A binder for the Spo0E-like sporulation regulatory protein of Sediminibacillus albus faces a mixed surface. The largely helical site sets leucines and aromatic rings beside charged side chains, so the problem is to cover the greasy patches without burying a charge that has no partner.

Target sequence: MVCVYMNNQAEIGLLTERISNKRKELYLLADAKGLASREVLQCSKELDKLIFLLQRIKYQLKEKQE

Starting minibinder, 94 residues: GGKTASEFVYEIAEEAKKKGEPFSAKNLEKAVEAYEEYIKKQPGVPPELLKKVKEAKKAVKELAKNPTKETIKKAISILSDVGSLAVVIILALQ

A model of the two together, with the target as the first chain:
Amino acid sequence: MVCVYMNNQAEIGLLTERISNKRKELYLLADAKGLASREVLQCSKELDKLIFLLQRIKYQLKEKQE
Amino acid sequence: GGKTASEFVYEIAEEAKKKGEPFSAKNLEKAVEAYEEYIKKQPGVPPELLKKVKEAKKAVKELAKNPTKETIKKAISILSDVGSLAVVIILALQ
């Protein structure tokens, strides 16, 4: 929803930055709370969804260029 | 919707913790295998993601057999696109 009018390259850039920031948050939480904590699990689930979305956008772009 | 790789990794990590066992590359391999089977059945999965999951399975297997700087680096690189919790576990094993 945030990127309705953005081009695909701008969407990839913003999502990549969100992934980088979320990854830093994950590592801090893992250090503070431990690998088997609910906070680490929730954060990693959110991060994996962003990663999946990025892969999906990249795949859709590849198909359009072909 | 649906499950992410982190849920499979978390379940294996939780089981190991309850048994008093250390987290291991063997456990990571089991989790990635379970995720691969799950994601194969999901609609709309990018083919490149499934390929990366298969590569991740191989990389974790190699890491489990021979933990070197190269196998560790390869596993982290591939898993960064697949399952963020798996990367955290590998880094914690260092």
């Amino acid at each position: 929803m945030v990127c309705v009018y953005m081009n695909n390259q701008a969407e990839i850039g913003l999502l990549t930055e969100r992934i980088s920031n979320k990854r830093k948050e994950l590592y801090l939480l893992a250090d503070a709370k431990g690998l088997a904590s609910r906070e680490v699990l929730q954060c990693s689930k959110e991060l994996d969804k962003l990663i999946f979305l990025l892969q999906r956008i990249k795949y859709q772009l590849k198909e359009k260029q072909e | 919707g649906g499950k992410t790789a982190s849920e499979f990794v978390y379940e294996i990590a939780e089981e190991a913790k309850k048994k008093g066992e250390p987290f291991s590359a063997k456990n990571l391999e089991k989790a990635v295998e379970a995720y691969e089977e799950y994601i194969k059945k999901q609609p709309g999965v990018p083919p490149e993601l499934l390929k990366k999951v298969k590569e991740a399975k191989k990389a974790v297997k190699e890491l489990a057999k021979n933990p070197t700087k190269e196998t560790i680096k390869k596993a982290i690189s591939i898993l960064s696109d697949v399952g963020s919790l798996a990367v955290v576990i590998i880094l914690a094993l260092q």

All structures and binding outcomes described here are computed, not measured. Every change is made to the binder, and each step is compared with the current lead, which at first is the starting design.

## Step 1

What happens on changing glutamate 7 to lysine and aspartate 81 to leucine?

Result: Predicted binding is reduced, and no reliable complex emerges. Glu7 forms a salt bridge with target Lys45, which a lysine would probably repel. Asp81 only grazes target Ile51 and Gln55, but its replacement may also contribute.

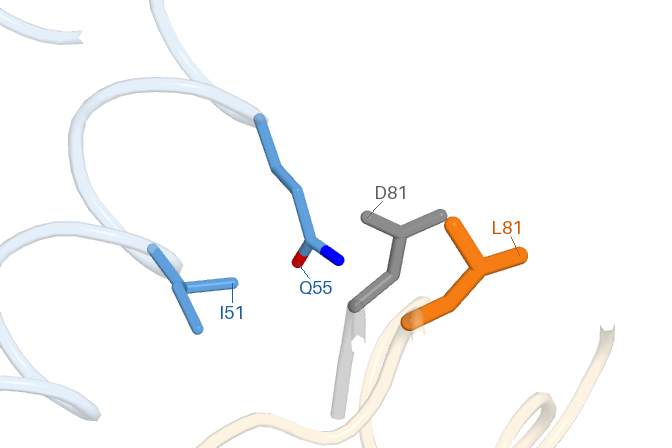
Aspartate 81 to leucine, with the old side chain gray, the new one orange, and target Ile51 and Gln55 blue. In every panel, a dashed line is a polar contact in that particular model; only those that persist from model to model count as bonds in the text.

## Step 2

How does the design fare with alanine 5 to glycine, lysine 41 to serine, valine 88 to isoleucine and isoleucine 89 to leucine?

Result: It is predicted to bind worse, and its placement is uncertain. Val88 nestles against target Leu26, Tyr27 and Leu35, with Ile89 also on that last leucine. Reshaping them may spoil the fit, or glycine may loosen the binder's first helix.

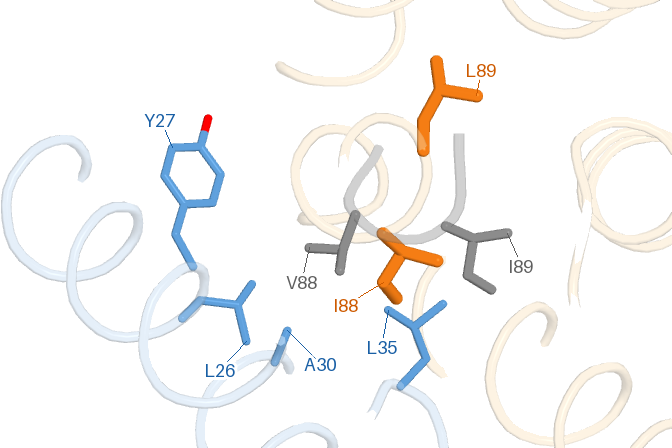
Valine 88 to isoleucine and isoleucine 89 to leucine, beside target Leu26, Tyr27 and Leu35.

## Step 3

What follows from two loop changes, phenylalanine 23 to tyrosine and glycine 44 to leucine?

Result: Predicted binding is about unchanged, so the current lead stays. Tyr23 gains a contact with target Leu35 while Ile89 loses one, perhaps an even trade. Leu44 finds no lasting partner.

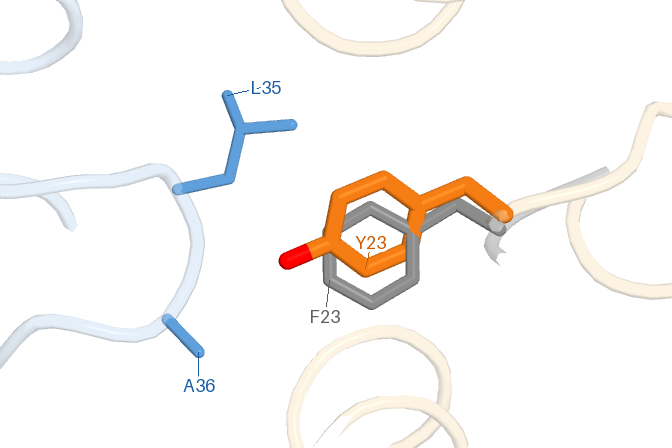
Phenylalanine 23 to tyrosine, near target Leu35 and Ala36.

## Step 4

What about phenylalanine 23 to lysine with leucine 49 to serine?

Result: The pair is predicted to be harmful, leaving no clear binding mode. Leu49 rests on target Phe52, a hydrophobic contact that small, polar serine probably cannot keep.

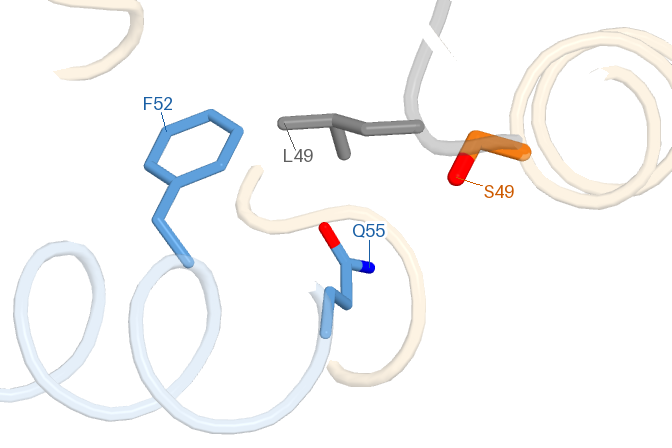
Leucine 49 to serine, near target Phe52 and Gln55.

## Step 5

What is the effect of glutamate 7 to alanine and tyrosine 10 to alanine?

Result: The variant is predicted to bind worse and cannot be placed reliably. Tyr10 lies against target Ala36 and Leu41 and hydrogen-bonds to the former's backbone. Alanines supply neither this ring nor the charge of Glu7, and either loss could matter.

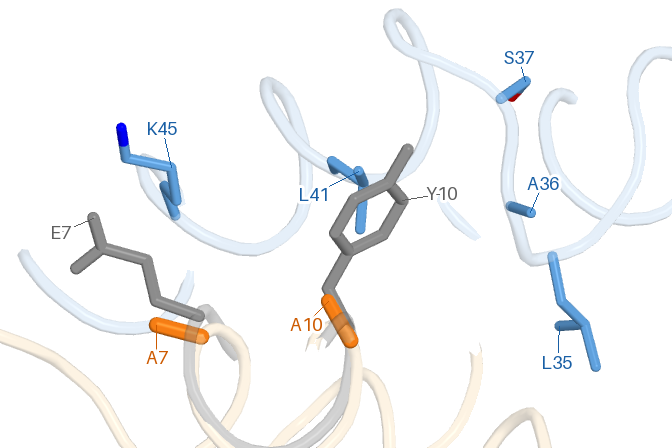
Tyrosine 10 and glutamate 7 to alanine, facing target Ala36, Leu41 and Lys45.

## Step 6

How do serine 84 to lysine and leucine 85 to isoleucine fare?

Result: They reduce predicted binding, with no dependable arrangement. Ser84 touches target Leu47 and hydrogen-bonds to target Asp48 and the Ser44 backbone. Lysine could pair with an aspartate, but is probably too long for this niche.

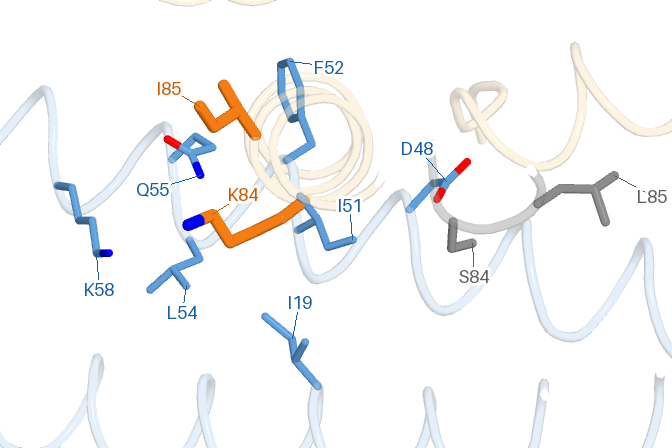
Serine 84 to lysine and leucine 85 to isoleucine, overlaid on the earlier pose with target Asp48, Ile51 and Phe52.

## Step 7

What comes of alanine 5 to glycine, proline 47 to lysine, valine 88 to isoleucine and isoleucine 89 to leucine?

Result: The set is predicted to be harmful, and its contacts are unresolved. It removes the Pro47 ring that leans on target Tyr59, although the three changes shared with step 2 may suffice to explain the loss.

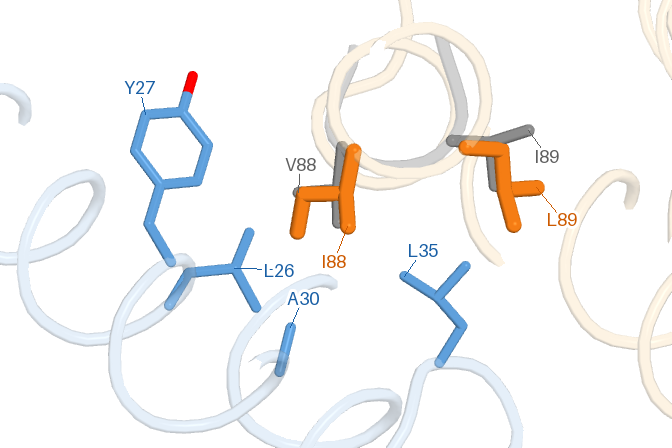
Valine 88 to isoleucine and isoleucine 89 to leucine, near target Leu26, Tyr27, Ala30 and Leu35.

## Step 8

What happens with glutamate 48 to asparagine and serine 80 to lysine?

Result: Predicted binding is improved, and this design becomes the current lead. Where binder Glu48 has no steady partner, Asn48 hydrogen-bonds to target Gln55 and lies against target Tyr59. Lys80 keeps a backbone hydrogen bond to target Arg23 and adds packing there. Either gain may outweigh the lost Glu7 salt bridge.

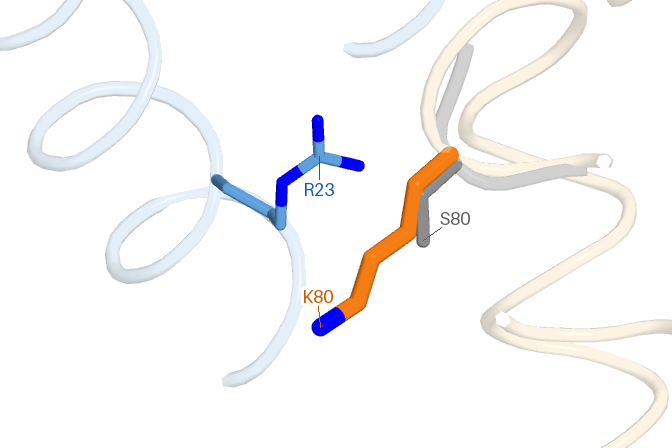
Serine 80 to lysine, beside target Arg23.

## Step 9

What follows from tyrosine 10 to phenylalanine, alanine 16 to serine, isoleucine 89 to alanine and alanine 92 to glutamine?

Result: The design is predicted to bind far better and becomes the current lead. Lacking a hydroxyl, Phe10 gives up a hydrogen bond but touches target Ser37 and Arg38 as well as Ala36 and Leu41. Ala89 still meets target Leu35, while Gln92 only brushes the surface and Ser16 has no steady contact.

Elsewhere, Ala13 reaches target Leu35, Thr4 gains contacts with target Asp48 and Phe52, and Ser6 leaves target Ser44. The binder may settle more snugly on the target loop, but no single change can be credited.

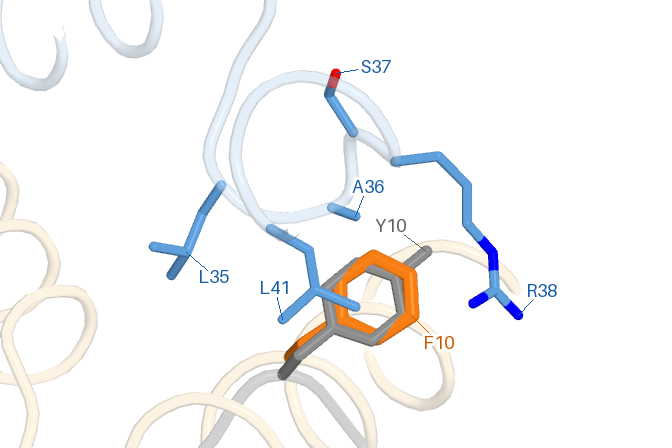
Tyrosine 10 to phenylalanine, against target Ala36, Ser37, Arg38 and Leu41.

## Step 10

What about glutamate 7 to arginine, valine 9 to isoleucine, phenylalanine 10 to tryptophan and lysine 80 to aspartate?

Result: Predicted binding is greatly reduced. The binder shifts, and none of the new residues holds a steady contact. In the current lead Glu7 again pairs with target Lys45, so charge reversal is a plausible cause, as is tryptophan's bulk.

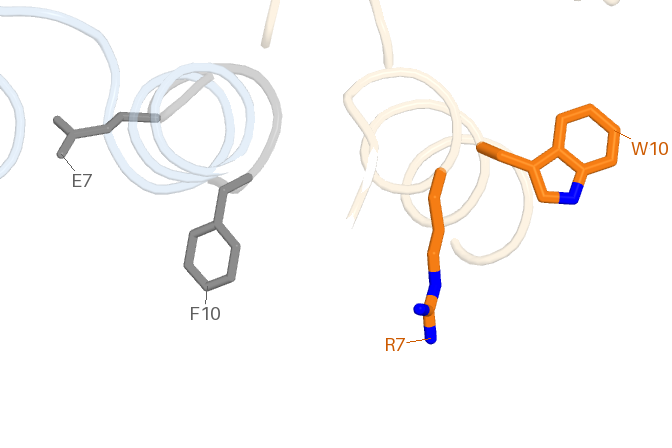
Phenylalanine 10 to tryptophan and glutamate 7 to arginine, with the old binder overlaid on the new pose and no target residue close enough to draw.

## Step 11

How do glutamate 14 to glutamine, lysine 17 to glutamate, lysine 80 to serine and glutamine 92 to alanine fare?

Result: They are predicted to be harmless but bring no clear gain, so the current lead stays. Glu17 touches target Ala36 as Lys17 does, suggesting that charge matters little there. Ser80 only skims target Arg23, so the Lys80 packing appears dispensable here.

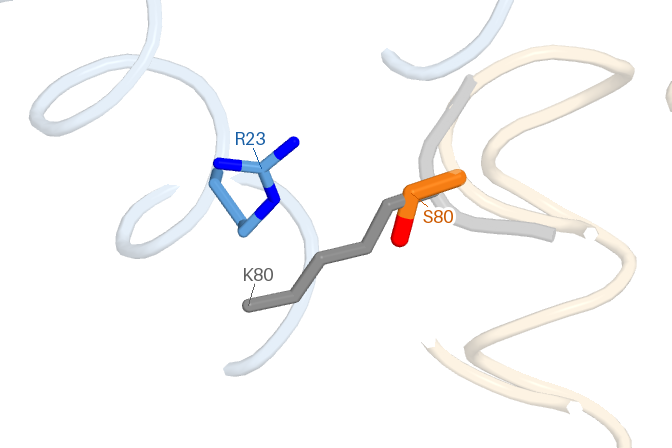
Lysine 80 to serine, beside target Arg23.

## Step 12

What comes of glutamate 7 to tyrosine, valine 9 to leucine, phenylalanine 23 to tryptophan and aspartate 81 to leucine?

Result: The variant is predicted to bind far worse, with no trustworthy placement. Tyrosine cannot keep the Glu7 salt bridge. The contact of Phe23 with target Leu35 and the backbone hydrogen bond from Asp81 to target Gln55 may also suffer.

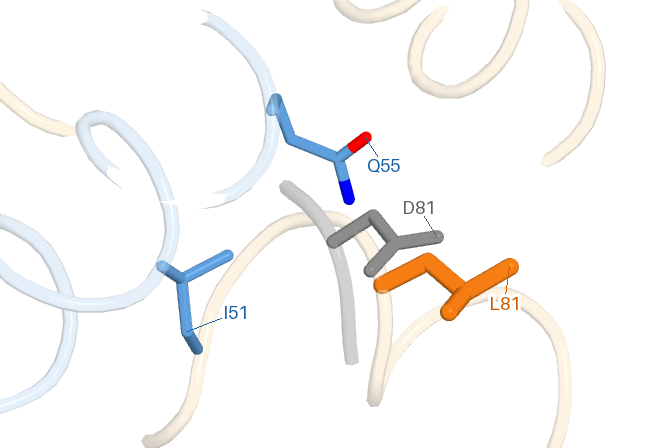
Aspartate 81 to leucine, near target Ile51 and Gln55.

## Step 13

What happens with alanine 13 to valine, lysine 80 to serine, leucine 85 to serine and glutamine 92 to alanine?

Result: Predicted binding is sharply reduced, and the complex is ill defined. Step 11 tolerates the changes at 80 and 92, so suspicion falls on the others. Valine may crowd target Leu35 and Ala36, where Ala13 fits, and serine probably loses the packing of Leu85 against target Leu35 and Ser44.

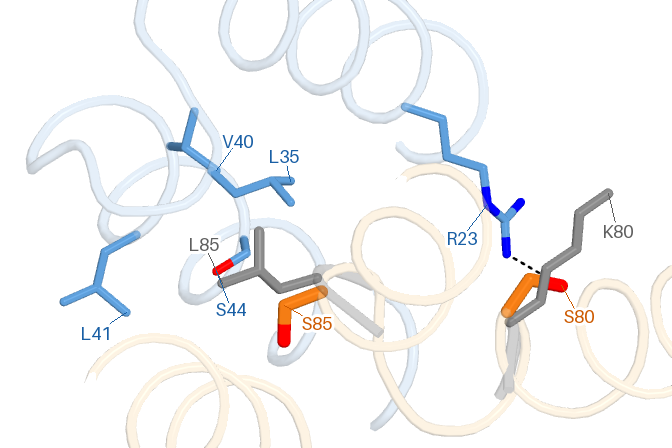
Leucine 85 and lysine 80 to serine, with target Arg23, Leu35 and Ser44.

## Step 14

What is the effect of threonine 4 to glutamine, glutamate 7 to alanine, glutamate 14 to aspartate and alanine 89 to phenylalanine?

Result: Together they are predicted to be very harmful, leaving no settled orientation. The Glu7 charge goes, as does the Thr4 side chain lying against target Asp48 and Phe52. Phe89 may also be too large beside target Leu35.

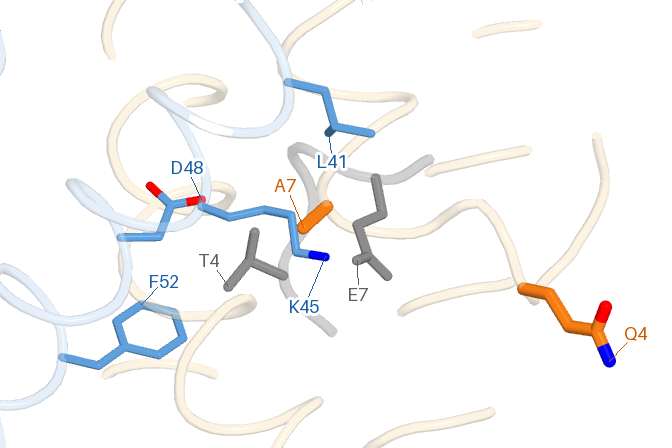
Glutamate 7 to alanine and threonine 4 to glutamine, overlaid on the earlier pose with target Lys45, Asp48 and Phe52.

## Step 15

What about serine 6 to threonine, lysine 52 to tyrosine, lysine 80 to tyrosine and glycine 83 to lysine?

Result: This design is predicted to bind far worse, and its position is unclear. Ser6 hydrogen-bonds to target Asp48, which Gly83 lightly touches, so larger residues may crowd that area.

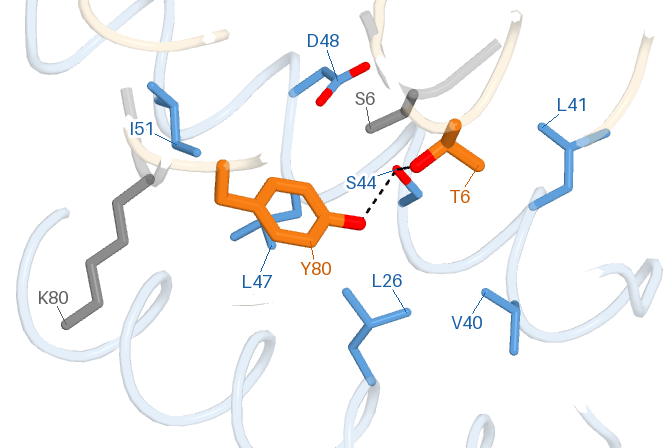
Lysine 80 to tyrosine and serine 6 to threonine, with target Ser44, Leu47 and Asp48.

## Step 16

How do alanine 13 to methionine and serine 84 to leucine fare?

Result: Predicted binding is much reduced, without a credible complex. Leucine lacks the hydroxyl that Ser84 offers near target Ser44 and Asp48. Both changes also enlarge small interface residues, so crowding is likely.

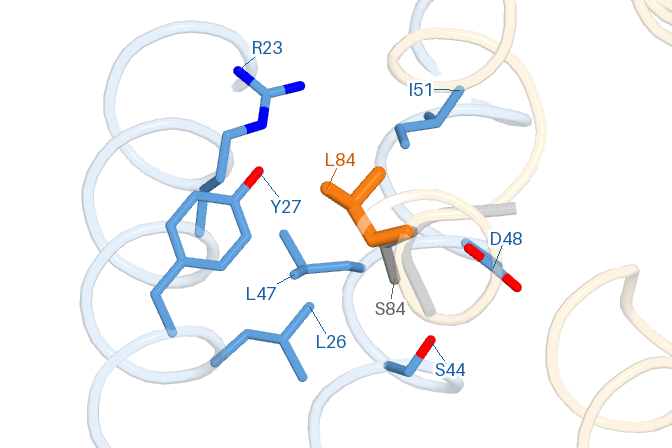
Serine 84 to leucine, among target Ser44, Leu47 and Asp48.

## Step 17

What follows from glutamate 14 to isoleucine and glycine 83 to histidine?

Result: The pair is predicted to be very harmful, with no reliable fit. Both original residues merely graze the target, so contacts do not explain this. Glycine may permit a binder loop shape that other residues resist.

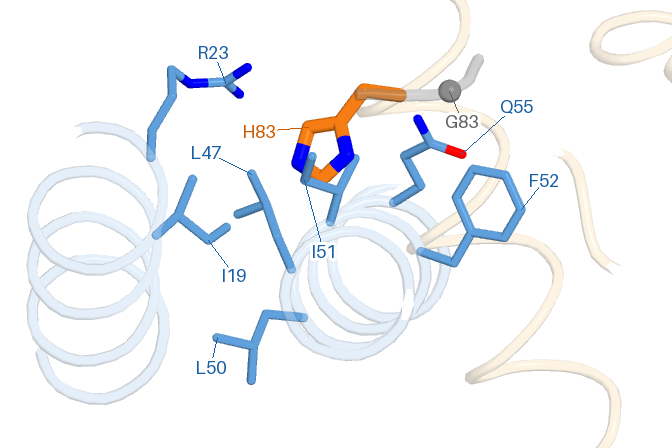
Glycine 83 to histidine, overlaid on the earlier pose with target Arg23, Leu47 and Ile51.

## Step 18

What comes of phenylalanine 10 to methionine and leucine 85 to phenylalanine?

Result: The variant is predicted to bind far worse and finds no convincing position. Both positions stay hydrophobic, which points to shape. Flexible methionine may cover the target loop poorly, and a ring may not fit between target Leu35 and Ser44.

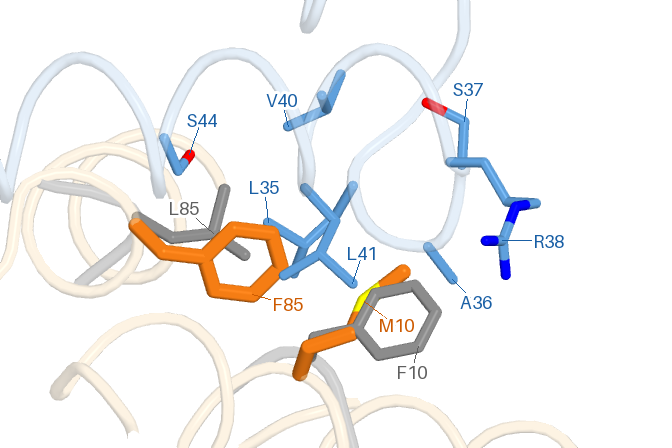
Phenylalanine 10 to methionine and leucine 85 to phenylalanine, near target Leu35, Ala36, Leu41 and Ser44.

## What the target wants

The best design comes from step 9 and carries the changes of steps 8 and 9. It has a confidently modelled interface and is predicted to bind far better than the start.

Final sequence: GGKTASEFVFEIAEESKKKGEPFSAKNLEKAVEAYEEYIKKQPGVPPNLLKKVKEAKKAVKELAKNPTKETIKKAISILKDVGSLAVVAILQLQ

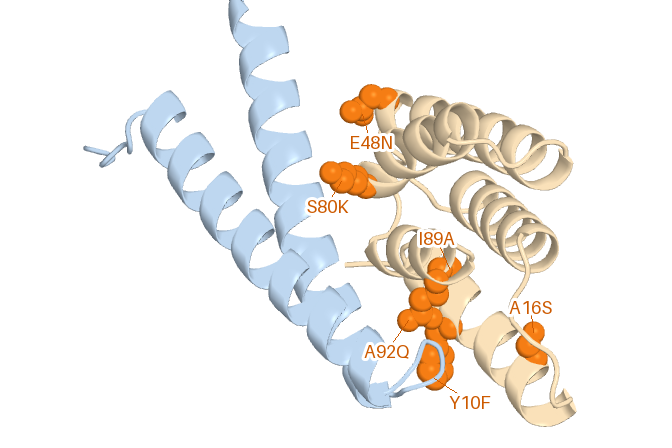
The final complex, with the target pale blue, the binder pale orange and side chains that differ from the start as orange spheres.

The predictions favor a closely fitted hydrophobic cover for the target loop around Leu35 and Ala36: rings at binder positions 10 and 23, leucine at 85, and small alanines at 13 and 89. Binder Val88 and Leu91 extend this cover onto target Tyr27.

For the polar part of the site, they favor small hydroxyl-bearing residues (Thr4, Ser6 and Ser84) around target Asp48, and an acidic Glu7 opposite target Lys45. Binder position 80 accepts lysine or serine.

They disfavor losing the acid at binder position 7, enlarging Ala13, Gly83 or Ser84, and reshaping Leu85 or Val88. Because every step combines changes, each of these preferences remains an inference.